# Designing a minibinder against a bacterial DUF192 domain-containing protein

The target, a bacterial DUF192 domain-containing protein: MPTRHVAIVDETTGRTLAAEARVAERFGERLRGLMFTARLRPGEGLVIVPCASIHMLGMRFPIDAVFFDRAGVVTKVVRGLRPWVGLAFAPRGTRGVAELPLGAAVETEAGHRLRFEPPL

The starting minibinder: DDEDEEFDKQSDKLEKTQKKLDKALRNGDSLDEQIEIAQEYQEDIKELSDLIKDDGFSEYYDEQDLIILAMVYDFLESLIKDLKKKRKKQ

This is the structural model for those sequences.
């Protein structure tokens, strides 16, 4: 089955968070996340839906994480999640998470509105 | 609602300790300090685990979250052991 990709724009700041983020919707994809992936290039990312928590077990690089609700409103941002020790739990109402290269979410804050192109 | 606030507060505390640990490891703070912060992080993880156990499973937290928390706790135990060995050699 083809993996779909989306662009992620923080409409509040006007910044593109990812130009080509993979979408993980299937059970196995959501469970795996970015485990065993060697790197994320600038502009890449992973959107996991549904998802309200992150672990960094089996990860090889740090990431920024942006949690969002069904309206695309950011519920939480956790920057610099480190391999193995990194953990994050989103507030209730969270729909999913965008996992991004370290530094990509530097200006994104809770309450910002994300736009996905094409829509999730 | 009071339960949601307590969980969110503990989650934020855990994240703050996680950042302290990362900074201490990267900056090369004293081994005693690195060990102390790693142990603090273990306590934060245990407290969050207890909150999940006490409140019961939900659509937001379940048995998988407890397993993940336990795995990170165990990783920290291994890290602390290695740091203590390194301290002994100094």
């Amino acid at each position: 089955m083809p993996t779909r990709h989306v662009a992620i724009v923080d409409e509040t700041t006007g910044r593109t968070l990812a130009a080509e983020a993979r979408v993980a919707e299937r059970f196995g994809e959501r469970l795996r996340g970015l485990m065993f992936t060697a790197r994320l290039r600038p502009g890449e990312g992973l959107v996991i839906v549904p998802c309200a928590s992150i672990h960094m077990l089996g990860m090889r690089f740090p990431i920024d994480a942006v949690f969002f609700d069904r309206a695309g409103v950011v519920t939480k941002v956790v920057r610099g999640l480190r391999p193995w020790v990194g953990l994050a739990f989103a507030p209730r109402g969270t729909r999913g998470v965008a996992e991004l290269p370290l530094g990509a979410a530097v200006e994104t804050e809770a309450g910002h509105r994300l736009r996905f192109e094409p829509p999730l | 609602d009071d339960e949601d606030e307590e969980f969110d507060k503990q989650s934020d505390k855990l994240e703050k300790t996680q950042k302290k640990l990362d900074k201490a490891l990267r900056n090369g703070d004293s081994l005693d300090e690195q060990i102390e912060i790693a142990q603090e992080y273990q306590e934060d993880i245990k407290e969050l685990s207890d909150l999940i156990k006490d409140d019961g499973f939900s659509e937001y937290y379940d048995e998988q979250d407890l397993i993940i928390l336990a795995m990170v706790y165990d990783f920290l135990e291994s890290l602390i052991k290695d740091l203590k060995k390194k301290r002994k050699k100094q």

All structures and binding outcomes described here were computed by a model, and none was measured.

## Binder helices 1 and 3

Round 1 combined p.Phe7Leu and p.Phe75Leu in the binder. Phe7, in helix 1, had rested against target Phe89, and Phe75, in helix 3, against target Trp84 and Val85. The result was a predicted loss, so the starting design remained the current lead. Leu7 held no lasting contact, and Leu75 reached only target Trp84. Leucine probably covered these surfaces less well than a ring, though either substitution could have been responsible.

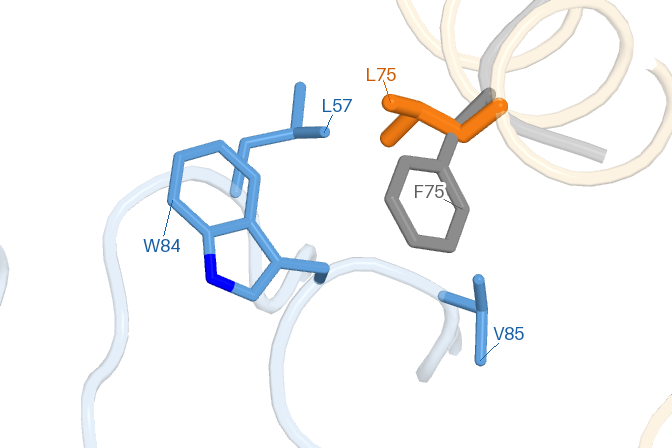
p.Phe75Leu near target Leu57, Trp84 and Val85, with the old side chain gray, the new one orange and target residues blue. Dashes in these pictures mark polar contacts in a single prediction; only those that persist from model to model count as bonds in the text.

Round 2 paired p.Asp12Glu with p.Met71Tyr. Binder Asp12 had formed a salt bridge with target Lys76, while Met71 lay against target Leu57. Predicted affinity decreased, and the pair was dropped. Glu12 lost the bridge despite keeping the charge, and Tyr71 still met target Leu57. Either the longer acid or the stiffer ring may have fitted poorly.

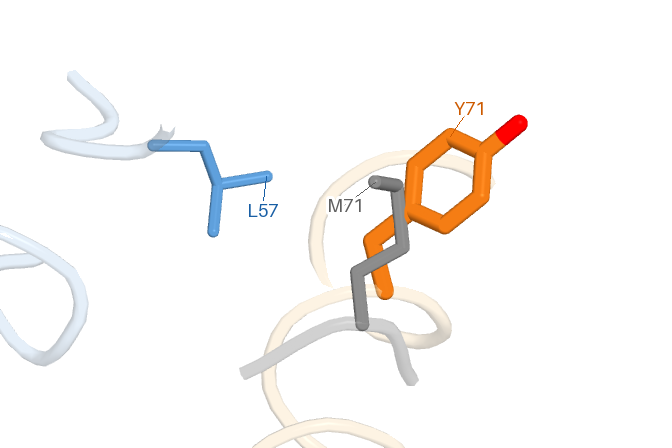
p.Met71Tyr beside target Leu57.

## The surface around target Val85 and Leu87

Round 3 made p.Gln18Met in helix 1, where the glutamine had touched target Gly86 and hydrogen-bonded to the backbone of target Leu87. The substitution was predicted to diminish binding and was not kept. Met18 contacted target Leu81, Gly86 and Leu87 but made no hydrogen bond. Covering a polar backbone group with a long nonpolar side chain may have cost more than the packing returned.

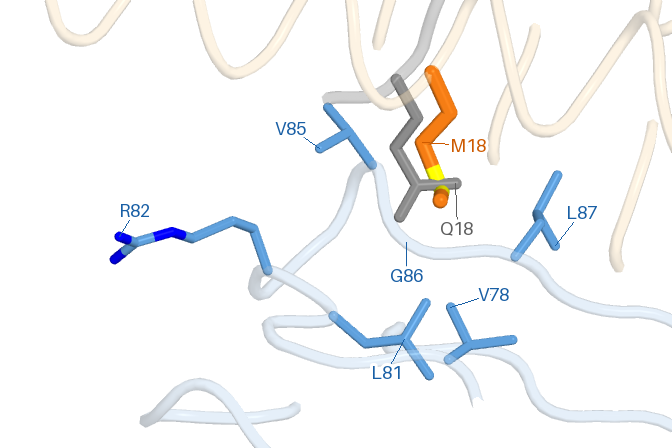
p.Gln18Met among target Leu81, Gly86 and Leu87.

Round 4 revisited that glutamine with p.Gln18Phe and added p.Asp22Trp, removing a salt bridge to target Arg82. This pair was predicted to be severely damaging and was discarded. The complex could not be modelled reliably, but two large rings a helical turn apart plausibly crowded a polar patch.

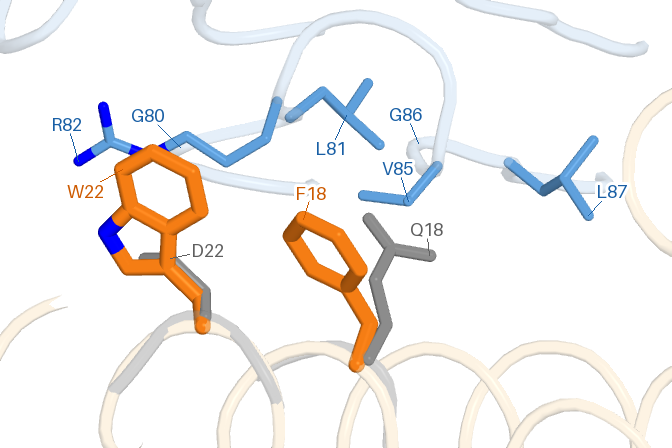
p.Gln18Phe and p.Asp22Trp near target Arg82, Gly86 and Leu87, with the variant laid onto the earlier design's pose.

Round 5 tested p.Tyr41Gln in helix 2. The tyrosine had leaned on target Val85 and hydrogen-bonded to its backbone. Predicted affinity increased, and this variant became the current lead. Gln41 only grazed target Leu87, but binder Gln18 and Asp22 now reached target Val85. Removing the ring may have let helix 1 settle closer, even though binder Asp12 lost its salt bridge.

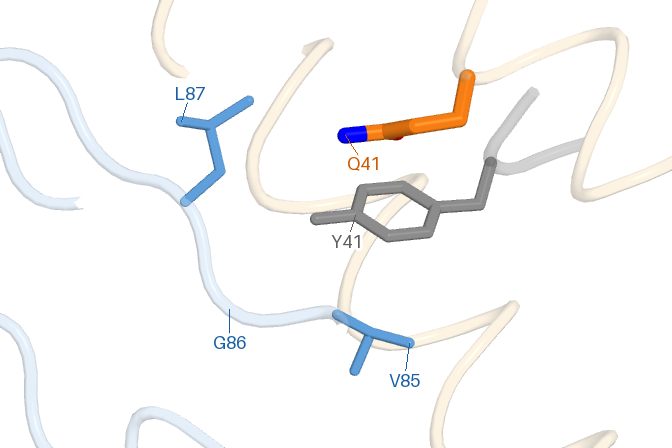
p.Tyr41Gln near target Val85, Gly86 and Leu87.

In round 6, p.Asp2Asn accompanied p.Ser11Gln. Binder Asp2 had no regular partner, whereas Ser11 hydrogen-bonded to target Lys76 and the backbone of target Phe89. The pair was predicted to destabilize the complex and was set aside. Asn2 stayed unengaged, and Gln11 bonded to the backbone of target Phe89 and Ala90 but no longer to Lys76. Binder Phe7 lost its contact with target Phe89, perhaps displaced by the longer side chain.

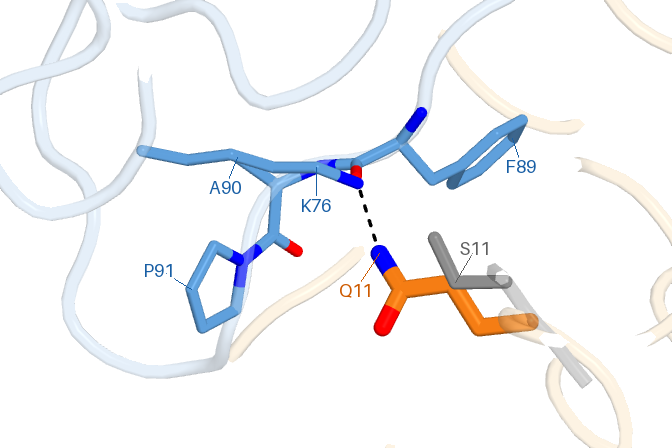
p.Ser11Gln near target Lys76, Phe89 and Ala90.

Round 7 introduced p.Leu25Ala, shortening a helix 1 residue that merely brushed target Val85. A large predicted loss followed, and the leucine stayed. No dependable pose emerged. So slight a contact could hardly explain this, and the leucine may instead have supported the binder's own fold.

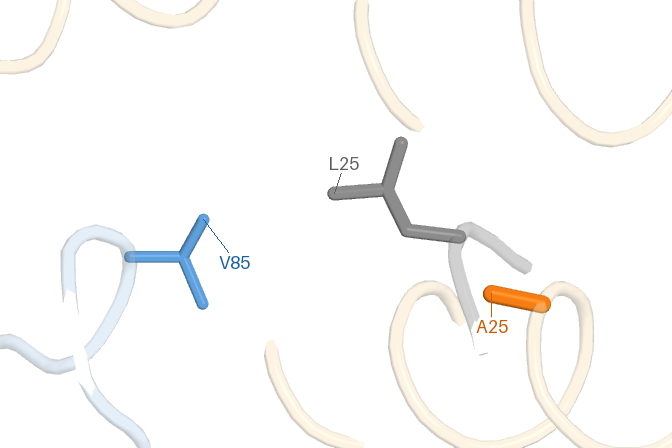
p.Leu25Ala beside target Val85.

## The target's strand face

Round 8 joined p.Glu15Arg to p.Val72Ala. Binder Glu15 had formed a salt bridge with target Lys76, and Val72 had sat against target Leu57 and Leu87. Predicted affinity decreased steeply, so neither was retained. The binder's placement became uncertain. Repulsion from the lysine and a gap in the hydrophobic packing were both plausible causes.

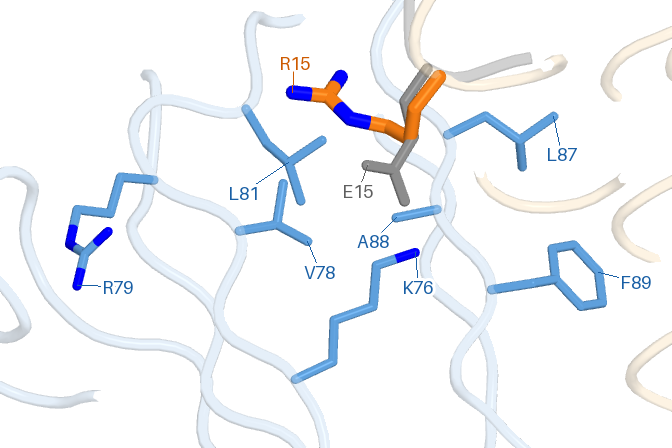
p.Glu15Arg near target Lys76, Val78 and Leu87.

Round 9 made p.Ile68Asp in helix 3, where the isoleucine had contacted target Leu31, Ser53 and His55. It was predicted to destabilize the complex greatly and was rejected. No trustworthy arrangement was found. A likely reason was the cost of stripping water from a carboxylate in a partly buried site.

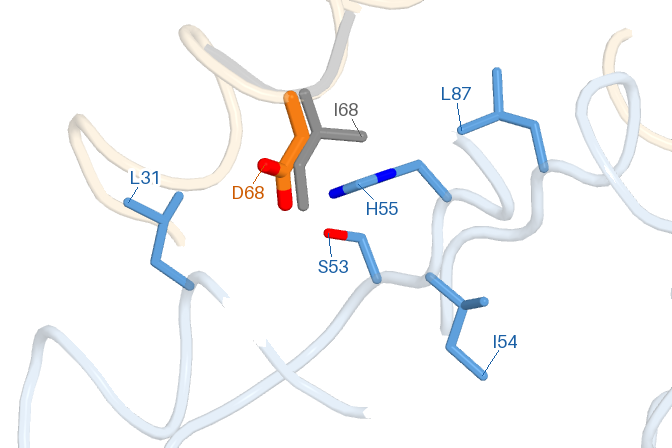
p.Ile68Asp among target Leu31, Ser53 and His55.

Round 10 combined p.Tyr61Met and p.Leu69Gln. Binder Tyr61, in the loop before helix 3, had touched target Ala52, Phe89 and Arg92 and hydrogen-bonded to the backbone of Ala90 and Arg92. Binder Leu69 had also met target Phe89. The pair was predicted to diminish binding sharply and was abandoned. Gln69 kept its contact, but Met61 only skimmed target Ala52. Losing the tyrosine's ring and hydrogen bonds seemed the likelier cause, although it was not tested alone.

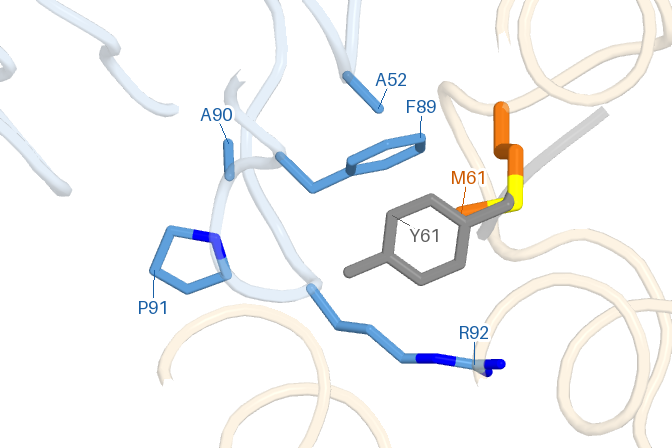
p.Tyr61Met near target Ala52, Phe89, Ala90 and Arg92.

## The loops at either end of the interface

Round 11 brought p.Asp8Ser and p.Asp62Gly. Binder Asp8 had lightly touched target Pro91, and Asp62 had no consistent partner. The pair was predicted to be tolerated, with essentially no change, and the current lead stood. Neither new residue engaged the target, which suggested that these peripheral acids contributed little.

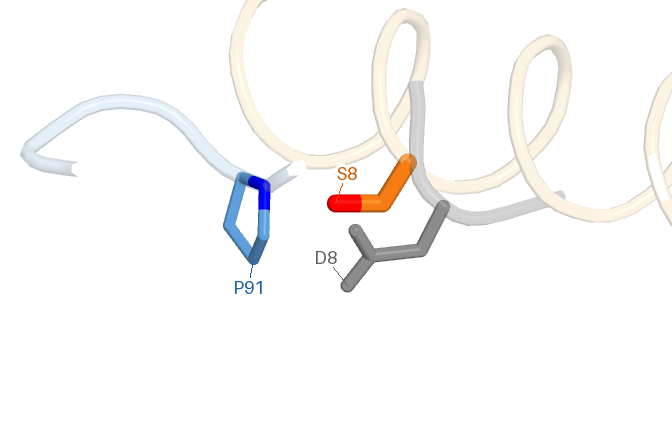
p.Asp8Ser beside target Pro91.

Round 12 tried p.Leu21Gly with p.Phe75Trp. Binder Leu21 had covered target Val85, and Phe75 had lain against target Leu57 and Trp84. The outcome was a heavy predicted loss, and both were dropped. The model gave no convincing pose. Glycine removes packing and tends to weaken helices, while tryptophan may have overfilled its site.

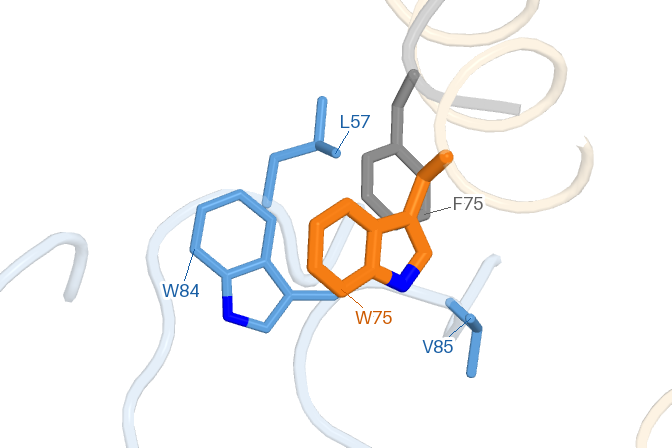
p.Phe75Trp near target Leu57, Trp84 and Val85.

Round 13 coupled p.Phe7Glu with p.Gln41Phe. Binder Phe7 had spanned target Phe89, Ala90 and Pro91, while Gln41 just reached target Leu87. These substitutions were predicted to be damaging and were not kept. Glu7 formed a salt bridge with target Arg92, and Phe41 met target Leu87, which binder Ile45 no longer touched. An exposed salt bridge may have been poor payment for aromatic packing, or renewed bulk at position 41 may have interfered.

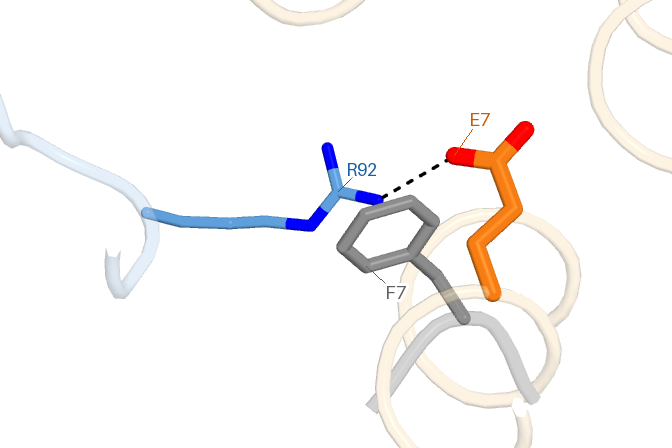
p.Phe7Glu beside target Arg92, with the old binder laid onto the new pose.

Round 14 made p.Tyr60Phe and p.Leu69Ala. Binder Tyr60 had rested on target Arg92, and Leu69 on target Phe89. Together they were predicted to boost binding, and the variant became the current lead. Phe60 kept the arginine contact, so the hydroxyl appeared dispensable. Ala69 scarcely touched target Phe89, which binder Leu14 now reached. The smaller residue may have made room around that ring, but the credit could not be divided.

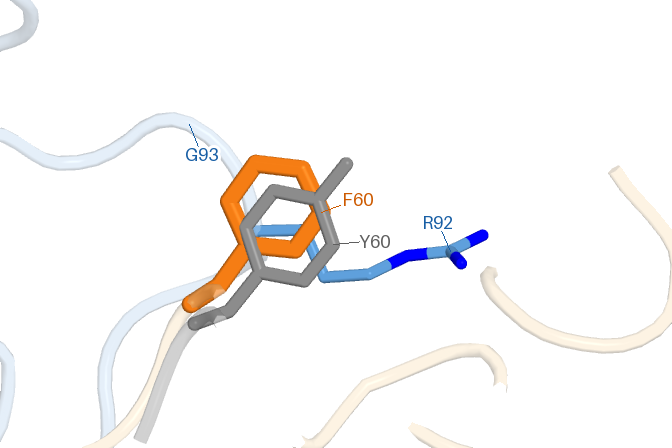
p.Tyr60Phe near target Arg92 and Gly93.

## Polar contacts along the target's strands

Round 15 tested p.Glu15Asp. The binder's glutamate had paired with target Lys76 and lain against target Val78. Predicted affinity decreased, so the glutamate remained. Asp15 preserved the salt bridge but lost the valine contact, suggesting that length mattered here as well as charge.

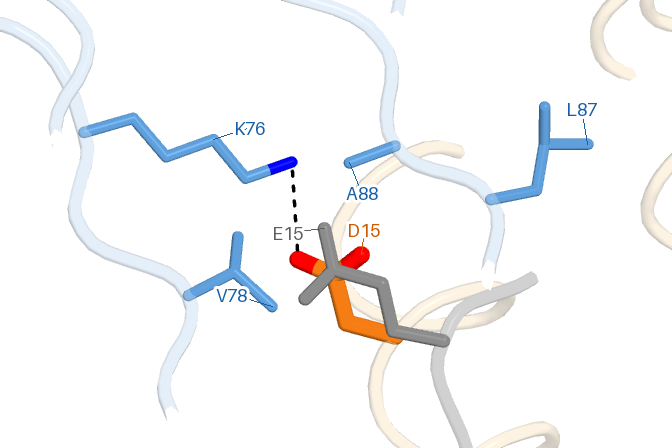
p.Glu15Asp near target Lys76 and Val78.

Round 16 altered neighbours in helix 3 with p.Gln64Ala and p.Asp65Glu. Binder Gln64 had contacted target Phe27 and hydrogen-bonded to target Arg30, while Asp65 bonded to both the side chain and backbone of target Ser53. The pair was predicted to be highly damaging and was discarded. Ala64 retained only the phenylalanine contact. Glu65 still bonded to target Ser53, but its backbone bond moved to target Ala52. The lost arginine contact or this shifted geometry could have accounted for the result.

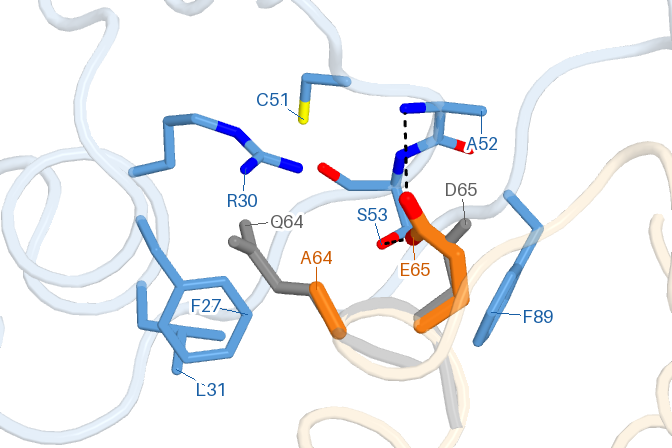
p.Gln64Ala and p.Asp65Glu near target Phe27, Arg30, Ala52 and Ser53.

Round 17 combined p.Gln18Gly and p.Phe57Leu. Binder Gln18 had touched target Gly86 and Leu87 and bonded to the latter's backbone, and binder Phe57 had leaned on target Arg92. Predicted affinity was about unchanged, and the current lead was kept. Gly18 made only faint contact with target Val85, as did binder Leu57 with target Arg92. The glutamine's hydrogen bond thus appeared dispensable, so the earlier losses at position 18 may have reflected unsuitable nonpolar bulk.

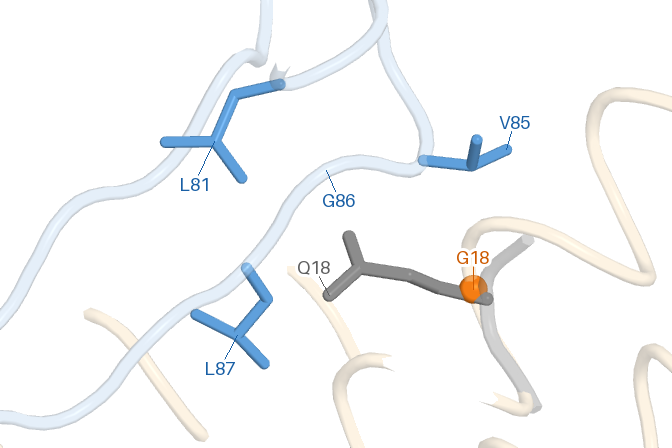
p.Gln18Gly near target Val85, Gly86 and Leu87.

Round 18 paired p.Asp8Asn with p.Ile68Asn. Binder Asp8 had no persistent contact, and Ile68 had touched target Leu31 and His55. A predicted gain made this variant the current lead. Asn8 remained unengaged, while Asn68 stayed against target His55 and hydrogen-bonded to target Ser53. The neutral amide probably satisfied the serine without the burial cost of aspartate, although a contribution from position 8 could not be excluded.

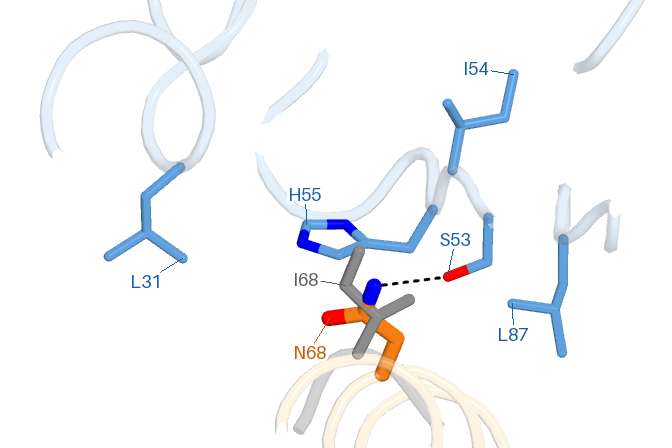
p.Ile68Asn among target Leu31, Ser53 and His55.

Round 19 introduced p.Phe7Val and p.Asn68Leu. Binder Phe7 had covered target Phe89, Ala90 and Pro91, and Asn68 had engaged target Ser53 and His55. The pair was predicted to destabilize the complex severely and was rejected. No reliable pose remained. Isoleucine had been workable at position 68, so nonpolar character alone seemed an insufficient explanation; leucine's shape or the missing ring at position 7 may have mattered too.

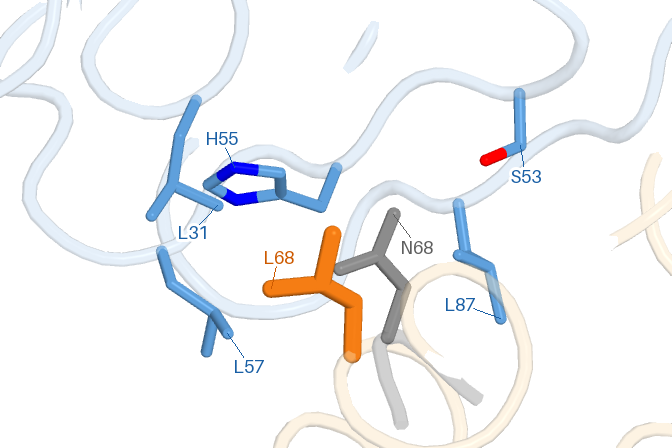
p.Asn68Leu near target Leu31, Ser53 and His55.

## The whole interface

The best design came from round 18 and carried p.Asp8Asn, p.Tyr41Gln, p.Tyr60Phe, p.Ile68Asn and p.Leu69Ala. It showed a large predicted gain over the start, with a confidently modelled interface in which binder Gln41 hydrogen-bonded to the backbone of target Val85.

The final minibinder: DDEDEEFNKQSDKLEKTQKKLDKALRNGDSLDEQIEIAQEQQEDIKELSDLIKDDGFSEFYDEQDLINAAMVYDFLESLIKDLKKKRKKQ

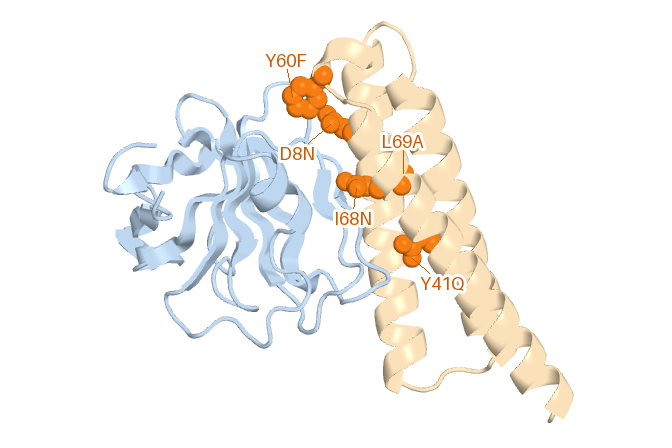
The whole final complex, with the target pale blue, the binder pale orange and side chains that differ from the start as orange spheres.

The predictions favored a hydrophobic surface over target Leu57, Trp84, Val85, Leu87 and Phe89, supplied by binder Leu14, Leu21, Ile45, Leu48, Met71, Val72 and Phe75. They also favored aromatic rings at binder positions 7, 60 and 61, along target Phe89 to Arg92. Every variant that replaced binder Phe7 or Phe75 lost predicted affinity, though always with a second substitution present.

Among polar contacts, the predictions favored binder Glu15 opposite target Lys76, Asp22 opposite target Arg82, and Asp65 with a neutral Asn68 at target Ser53. Less bulk appeared to suit binder positions 41 and 69, and Leu25 was worth keeping despite its minimal target contact. The changes to avoid were a negative charge at binder position 68, a shorter or positive side chain at 15, and large nonpolar residues at 18.